The site on this ACT domain-containing protein from a Candidatus Lokiarchaeota archaeon posed a mixed chemical problem. Its strands and loops set tyrosines and aliphatic side chains among charged ones, so a binder had to cover greasy surface without stranding polar groups away from water.

Target sequence: MLTQLSIYLKNRPGQLARFATLLVENDIEIRAITVAENEEYGLILLLVDKPDKCIKLLEEKDHIYSITKVIAVKVLSDEGHTKGLLKISKVLGENNVNIEYMYSTLVKDESLLILRVNDNEMAMEVLKENNFLLEEREKI

Starting nanobody (VHH): QVQLQESGGGLVQAGGSLRLSCAASGSIVSLYDMTWYRQAPGKQREWVATMTTNLQTIYASSVEGRFTLSRDNAKNTVYLQMNSLKPEDTAVYYCNLGPWPLGYWGQGTQVTVSS

The predicted pose of the binder on its target:
Amino acid sequence: MLTQLSIYLKNRPGQLARFATLLVENDIEIRAITVAENEEYGLILLLVDKPDKCIKLLEEKDHIYSITKVIAVKVLSDEGHTKGLLKISKVLGENNVNIEYMYSTLVKDESLLILRVNDNEMAMEVLKENNFLLEEREKI
Amino acid sequence: QVQLQESGGGLVQAGGSLRLSCAASGSIVSLYDMTWYRQAPGKQREWVATMTTNLQTIYASSVEGRFTLSRDNAKNTVYLQMNSLKPEDTAVYYCNLGPWPLGYWGQGTQVTVSS
């Protein structure tokens, strides 16, 4: 499982650039990112190469953040990404695992999705059995 | 199967207090950002307050200093303590498991503040 950081930023021009500058200055690379908005705060969902360093940095700068465990899955491209997503969603649904949200990665060589699910233990078991998990050697 | 139950709404005089509860099924309150929203008749739903999984809290400017979030892990429940209530606080209050845009919502609890 991977550590996702959810970061609350005021919804103002330049806030994302300021945050990205902080990551650049501290040699932290983004592996996956997506944005969800509400009226007063933007929410950034983030995977980085150095999550522990990023957490220390967020605390030093008094950022509001939360931590979530998420799962990286392989969407096999040989048959098309739609069919790959169908297989993943079907096997999880048949095992009563709900996909709460998903987003893509910035990682080049493979089509990867980042999943948040309601049952990590069951999801990991089922995804491993069906060969949808990254192997330990295949880091993002 | 995530289930949410709000409670603690009611009728109160202006200047009074209420405590809302949001109970979640299982031991899951620490796994989600817990958010309160409210909706008055004829108005759009309005964000009120969020407690992150890291126990940090943020409040809408309209309620800051009057409302306080807390959590009881033993009861798997988040509370919204609402003090110095105003008629403008009259709304249906909803809890939500976040971060947004997660779709886990309670049914809502009515708060009515009379002048």
């Amino acid at each position: 499982m991977l550590t996702q950081l959810s970061i609350y930023l005021k919804n103002r021009p330049g806030q994302l650039a300021r945050f990205a500058t902080l990551l650049v200055e501290n040699d932290i690379e983004i592996r996956a990112i997506t944005v969800a908005e509400n009226e007063e705060y933007g929410l950034i969902l983030l995977l980085v190469d150095k999550p522990d360093k990023c957490i220390k940095l967020l605390e030093e700068k008094d950022h509001i953040y939360s931590i979530t465990k998420v799962i990286a899955v392989k969407v096999l491209s040989d048959e098309g990404h739609t069919k790959g997503l169908l297989k993943i969603s079907k096997v999880l649904g048949e095992n009563n695992v709900n996909i709460e949200y998903m987003y893509s990665t910035l990682v080049k060589d493979e089509s990867l999705l980042i999943l948040r699910v309601n049952d990590n233990e069951m999801a990991m078991e089922v995804l491993k059995e069906n060969n949808f998990l990254l192997e330990e050697r295949e880091k993002i | 199967q995530v289930q949410l139950q709000e409670s603690g709404g009611g009728l109160v005089q202006a200047g009074g207090s209420l405590r809302l509860s949001c109970a979640a099924s299982g031991s899951i309150v620490s796994l989600y950002d817990m958010t309160w929203y409210r909706q008055a008749p004829g108005k759009q739903r309005e964000w009120v307050a969020t407690m992150t999984t890291n126990l940090q809290t943020i409040y809408a400017s309209s309620v800051e200093g009057r409302f306080t979030l807390s959590r009881d892990n033993a009861k798997n429940t988040v509370y919204l303590q609402m003090n110095s209530l105003k008629p403008e606080d009259t709304a249906v209050y909803y809890c939500n498991l976040g971060p947004w845009p997660l779709g886990y919502w309670g049914q809502g609890t009515q708060v009515t503040v009379s002048s």

Residues are numbered sequentially along each chain, not by an antibody scheme. All structures and shifts in binding came from computation, not experiment. Each mutant was built on, and compared with, the current lead, initially the starting nanobody.

## Mutant 1: all three CDRs

Y32F, N54D, I58V and P99I together ranked far worse. No reliable complex emerged, so only the lead's contacts offered clues. Binder Tyr32 had hydrogen-bonded to target Glu100, which phenylalanine, lacking the hydroxyl, cannot do. The other changes altered contacts with target Tyr65, Tyr8, Tyr41, Ile64 and Leu43, leaving the blame shared.

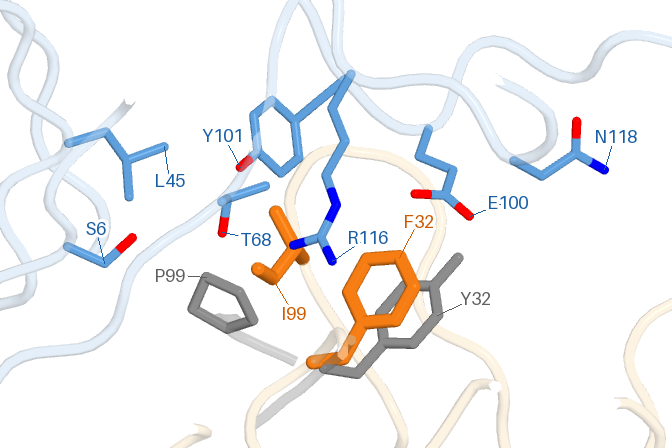
P99I and Y32F overlaid on the lead's pose near target Leu45, Glu100, Tyr101 and Arg116, with old side chains gray, new ones orange and target residues blue. In every panel, a dashed line is a polar contact in that particular model; only those that persist from model to model count as bonds in the text.

## Mutant 2: polar groups and a ring

The combination of D33N, T50G, I58F and Y104F was predicted to diminish binding sharply, and its placement was uncertain. Binder Asp33 had hydrogen-bonded to target Tyr8 and Ser66, and binder Tyr104 to target Asn98 and Glu100. Neutralizing the first and removing the second's hydroxyl may have weakened both links, while glycine left no side chain to meet target Tyr8.

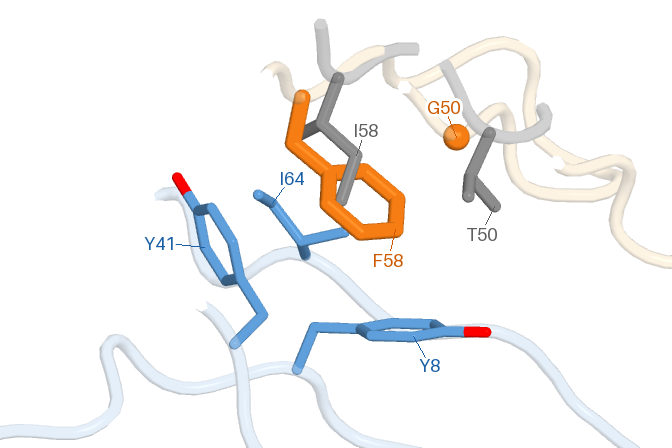
I58F and T50G beside target Tyr8, Tyr41 and Ile64.

## Mutant 3: close chemical relatives

With Y32F, D33E and Y104F, the nanobody was much less likely to bind, by the model, and found no dependable pose. Both binder hydroxyls that had reached target Glu100 were gone. Glutamate kept the charge of binder Asp33, but its extra carbon may have overshot target Tyr8 and Ser66. Similar side chains need not offer the same hydrogen-bond geometry.

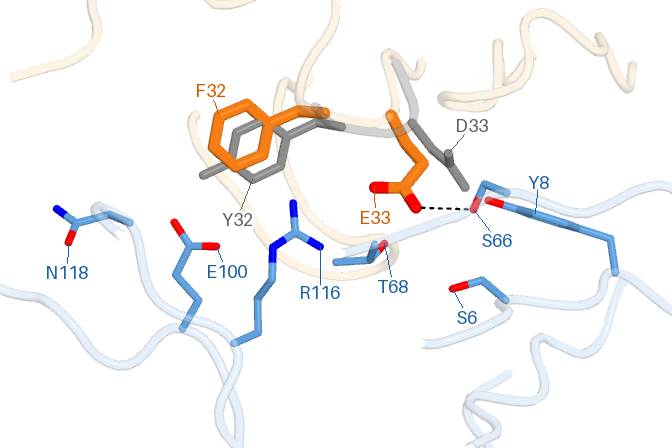
D33E and Y32F with target Tyr8, Ser66, Glu100 and Arg116.

## Mutant 4: positions 32 and 102

Y32F paired with L102V was expected to reduce affinity greatly. The model could not settle the complex. In the lead, binder Leu102 lay against target Glu100 and Tyr101. Shortening it while removing the binder's Tyr32 hydroxyl plausibly loosened one patch from two sides.

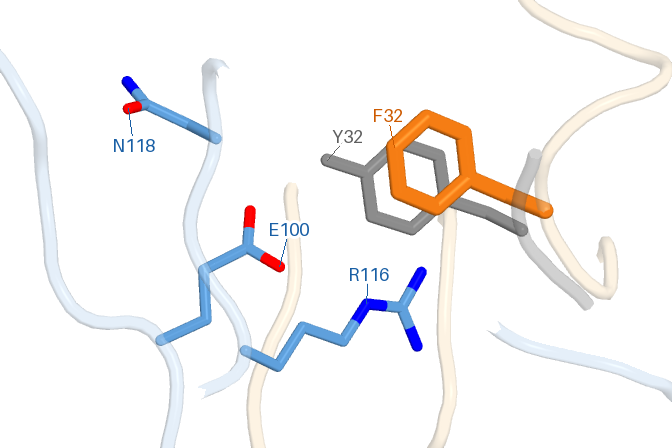
Y32F near target Glu100, Arg116 and Asn118.

## Mutant 5: proline and lysine

L31F, I58P and P99K ranked far below the lead, without a trustworthy pose. Binder Pro99 had rested against target Leu43, a nonpolar neighbour ill suited to lysine's charge. Proline at binder position 58 may also have distorted the backbone facing target Tyr8, Tyr41 and Ile64.

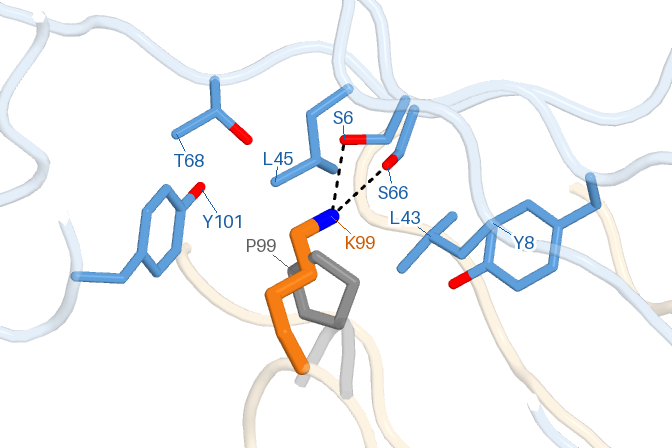
P99K among target Tyr8, Leu43, Leu45 and Tyr101.

## Mutant 6: three rings and an amide

Combining Y32H, D33N, T52Y and L102F was expected to hurt badly. No convincing arrangement was found. Binder Thr52 had fitted against target Tyr8, Tyr65 and Ser66 and hydrogen-bonded to the Tyr65 backbone, so tyrosine was probably too bulky there. The polar links from binder positions 32 and 33 were altered too.

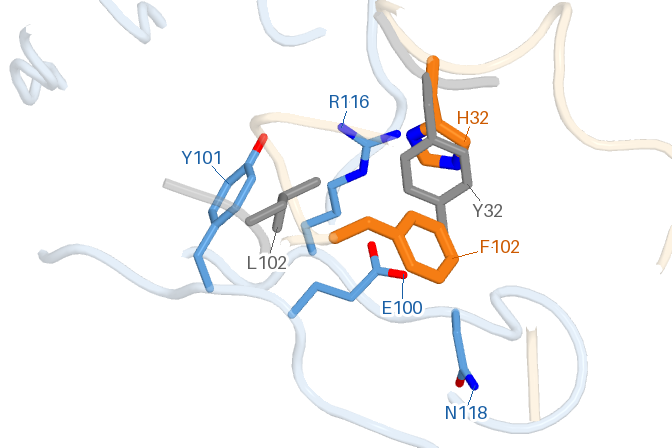
L102F and Y32H overlaid on the lead's pose beside target Glu100, Tyr101 and Arg116.

## Mutant 7: CDR2 and position 99

For T52L, Q56V, I58Y and P99S, the prediction was a steep loss of binding, with the docking unresolved. Binder Thr52 and Gln56 had hydrogen-bonded to the target backbone, at Tyr65 and, for Gln56, also His63. Leucine and valine side chains cannot do that, and these changes supplied no obvious substitute.

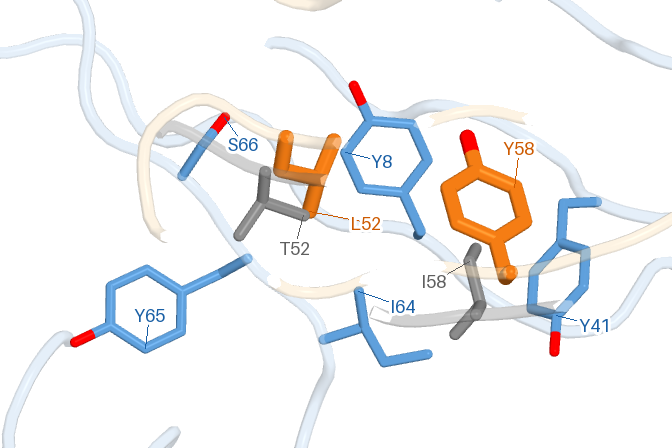
T52L and I58Y near target Tyr8, Tyr41, Ile64 and Tyr65.

## Mutant 8: moving an aspartate

D33G, T50P, W100D and L102F made binding far less likely, by the model, which gave no credible pose. Glycine erased the binder side chain that had bonded to target Tyr8 and Ser66. Binder Trp100 had only grazed target Ala36, Glu37 and Leu43, but aspartate there risked repulsion from Glu37.

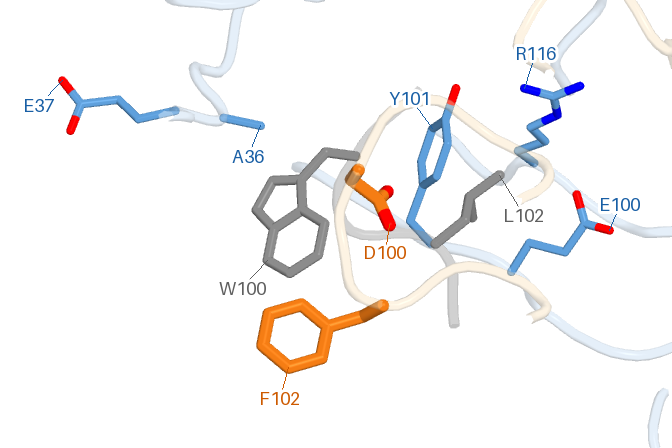
W100D and L102F overlaid on the lead's pose near target Ala36, Glu37 and Tyr101.

## Mutant 9: aromatics at polar positions

The mutant carrying D33W, T53H and Q56F ranked much worse and could not be placed reliably. Rings replaced binder residues that had hydrogen-bonded to target Tyr8 and Ser66 and to the backbone at His63, Tyr65 and Ile67. Crowding and unpartnered polar groups were both plausible costs.

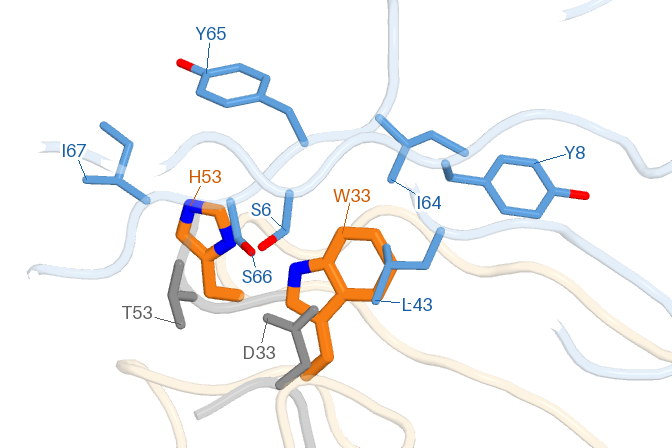
D33W and T53H beside target Tyr8, Tyr65, Ser66 and Ile67.

## Mutant 10: neighbours in CDR3

P99V with W100F was predicted to boost binding. Binder Val99 kept proline's contact with target Leu43 and also reached target Tyr101, perhaps covering more nonpolar surface. Binder Phe100 merely brushed target Glu37, and binder Tyr104 lost its close fit against target Glu100. Neither change was tested alone, and both were carried into the new lead.

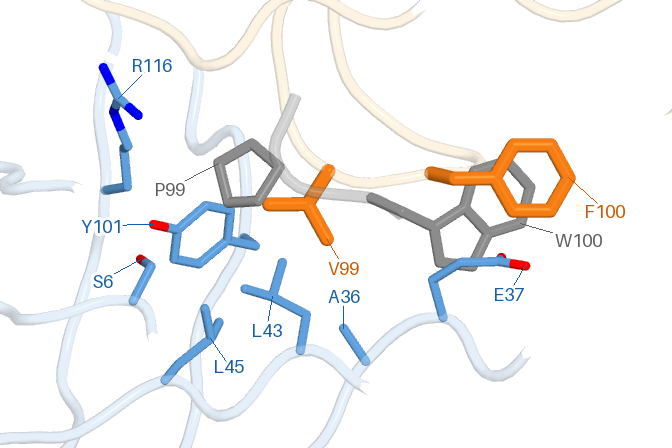
P99V and W100F with target Ala36, Glu37, Leu43 and Tyr101.

## Mutant 11: aliphatics and a histidine

L31I, Y32M, T53H and F100L were together expected to reduce affinity substantially. Binder Leu100 gained contact with target Ala36, Leu43 and Tyr101, and binder His53 lay against target Ser66 and Ile67. However, binder Met32 lost the bond to target Glu100, and the backbone of binder Ile31 no longer bonded to target Arg116. Binder Thr52 also released target Tyr65. The added packing apparently could not repay these losses.

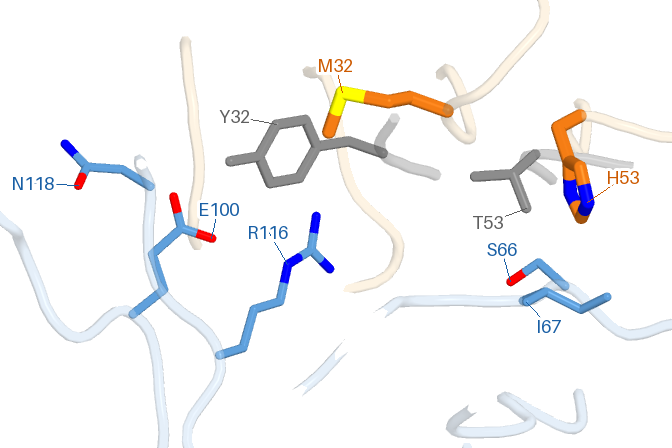
T53H and Y32M near target Ser66, Ile67, Glu100 and Arg116.

## Mutant 12: positions 31 and 32

L31R plus Y32A ranked far worse than the current lead. Binder Arg31 brought a positive charge close to target Arg116, where the leucine backbone had made a hydrogen bond. Binder Ala32 lost target Glu100 and scarcely reached Arg116. Repulsion probably compounded the loss of the ring.

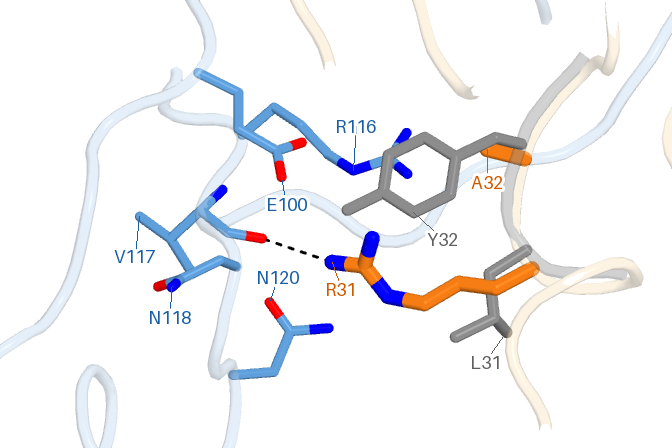
L31R and Y32A beside target Glu100, Arg116 and Asn118.

## Mutant 13: histidine, leucine and glutamate

The model expected Y32H, V99L and F100E to hurt considerably. Binder His32 hydrogen-bonded to target Arg116 instead of Glu100, binder Leu99 kept target Tyr101 but lost Leu43, and binder Glu100 found no lasting partner. New contacts from binder Trp47 and Leu102 did not compensate, suggesting that the original partners mattered.

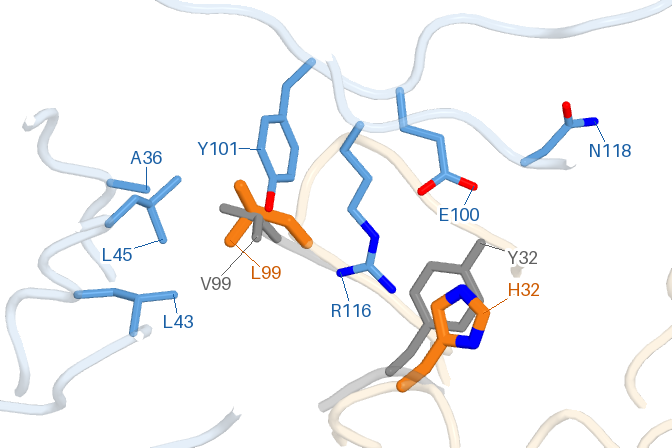
V99L and Y32H among target Leu43, Glu100, Tyr101 and Arg116.

## Mutant 14: the CDR2 region

N54M, L55G, Q56R and I58F were expected to enhance affinity. Binder Arg56 traded glutamine's bonds to the target backbone for a salt bridge with target Asp62, while staying against Ile64. Binder Phe58 met target Tyr8, Tyr41 and Ile64, good company for a ring, and binder Met54 spanned target Tyr65 and Ile67. Binder Gly55 made no stable contact, and binder Thr50 and Thr52 each gave up an interaction.

The salt bridge and broader packing probably outweighed the losses, and all four changes were kept. I58F had also appeared in mutant 2, showing that a group's outcome is no verdict on each member.

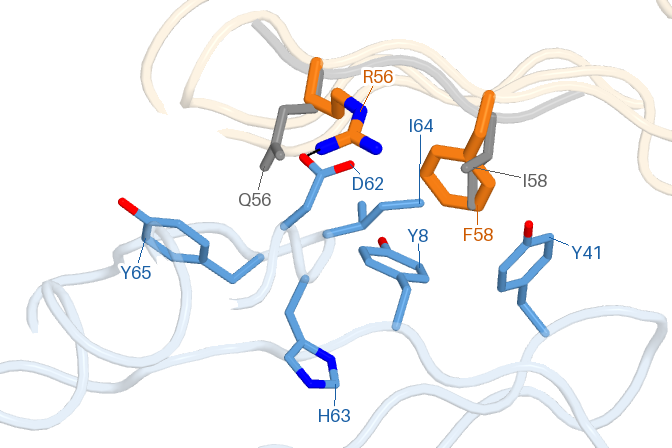
I58F and Q56R with target Tyr8, Tyr41, Asp62 and Ile64.

## Mutant 15: CDR3 and position 29

V29I, V99P and P101D ranked better and became the current lead. Neither binder Ile29 nor Asp101 touched the target steadily, and the restored Pro99 kept target Leu43 while giving up Tyr101. The gains came at the unchanged binder Phe100, which now nestled against target Tyr8, Asn38 and Tyr41. Moving the proline may have reshaped CDR3 to present that ring. Meanwhile, binder Thr53 drew back from target Ser66 and Ile67, and binder Met54 from target Tyr65.

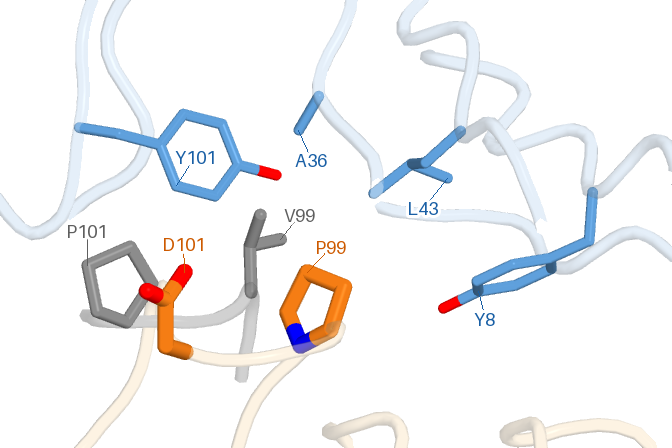
V99P and P101D near target Tyr8, Ala36, Leu43 and Tyr101.

## Mutant 16: positions 53, 102 and 104

T53F, L102F and Y104I were predicted to diminish binding greatly. Binder Phe53 contacted target Ser66, and binder Phe102 firmed up contact with target Ala36 and Tyr101. Binder Ile104, however, lost the tyrosine's bonds to target Asn98 and Glu100. The unchanged binder Leu31 and Tyr32 also lost their bonds to target Arg116 and Glu100, respectively, suggesting that this polar cluster held together as a unit.

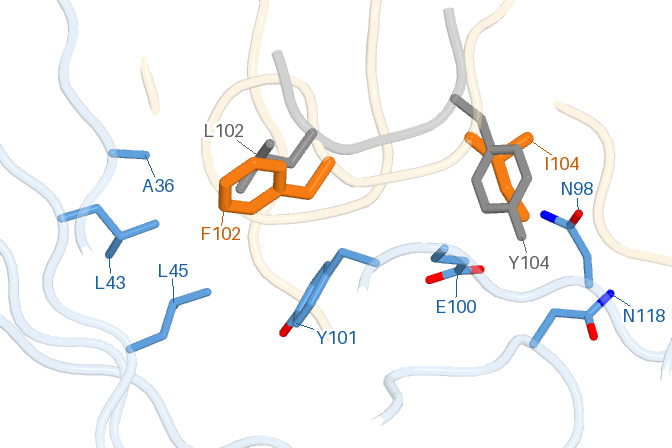
L102F and Y104I beside target Ala36, Asn98, Glu100 and Tyr101.

## What the predictions favored

The best design was mutant 15, which ranked far above the start and had a confidently modelled interface. It carried V29I, N54M, L55G, Q56R, I58F, W100F and P101D.

Final sequence: QVQLQESGGGLVQAGGSLRLSCAASGSIISLYDMTWYRQAPGKQREWVATMTTMGRTFYASSVEGRFTLSRDNAKNTVYLQMNSLKPEDTAVYYCNLGPFDLGYWGQGTQVTVSS

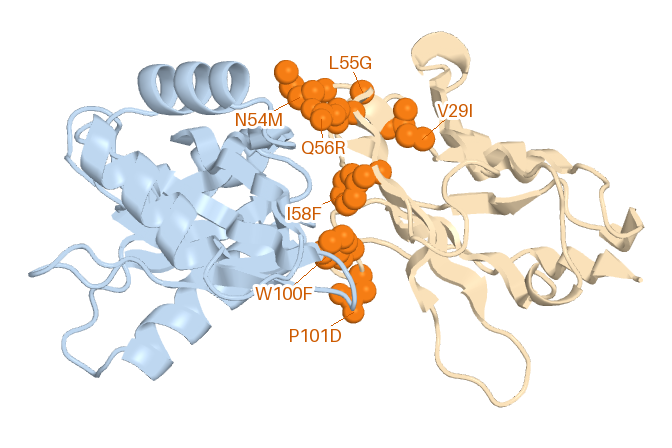
The whole final complex, with the target pale blue, the binder pale orange and side chains that differ from the start as orange spheres.

The predictions favored a preserved polar core: binder Tyr32 and Tyr104 bonding to target Glu100, Tyr104 also to target Asn98, the binder's Leu31 backbone to target Arg116, and binder Asp33 to target Tyr8 and Ser66. Every mutant that changed one of these ranked far worse, although none changed it alone.

Around that core, the model preferred binder Phe58 and Phe100 against target Tyr8 and Tyr41, a compact proline or valine at binder position 99 against target Leu43, and binder Arg56 opposite target Asp62. Small threonines at binder positions 50 and 52 flanked target Tyr8, while framework Trp47 covered target Asn38, Glu40 and Tyr41, and framework Ser61 hydrogen-bonded to Glu40.

The predictions argued against a positive charge near target Arg116, charges at binder positions 99 and 100, bulky replacements at binder positions 33, 52 and 53, and giving up the core's hydrogen bonds for extra nonpolar contact.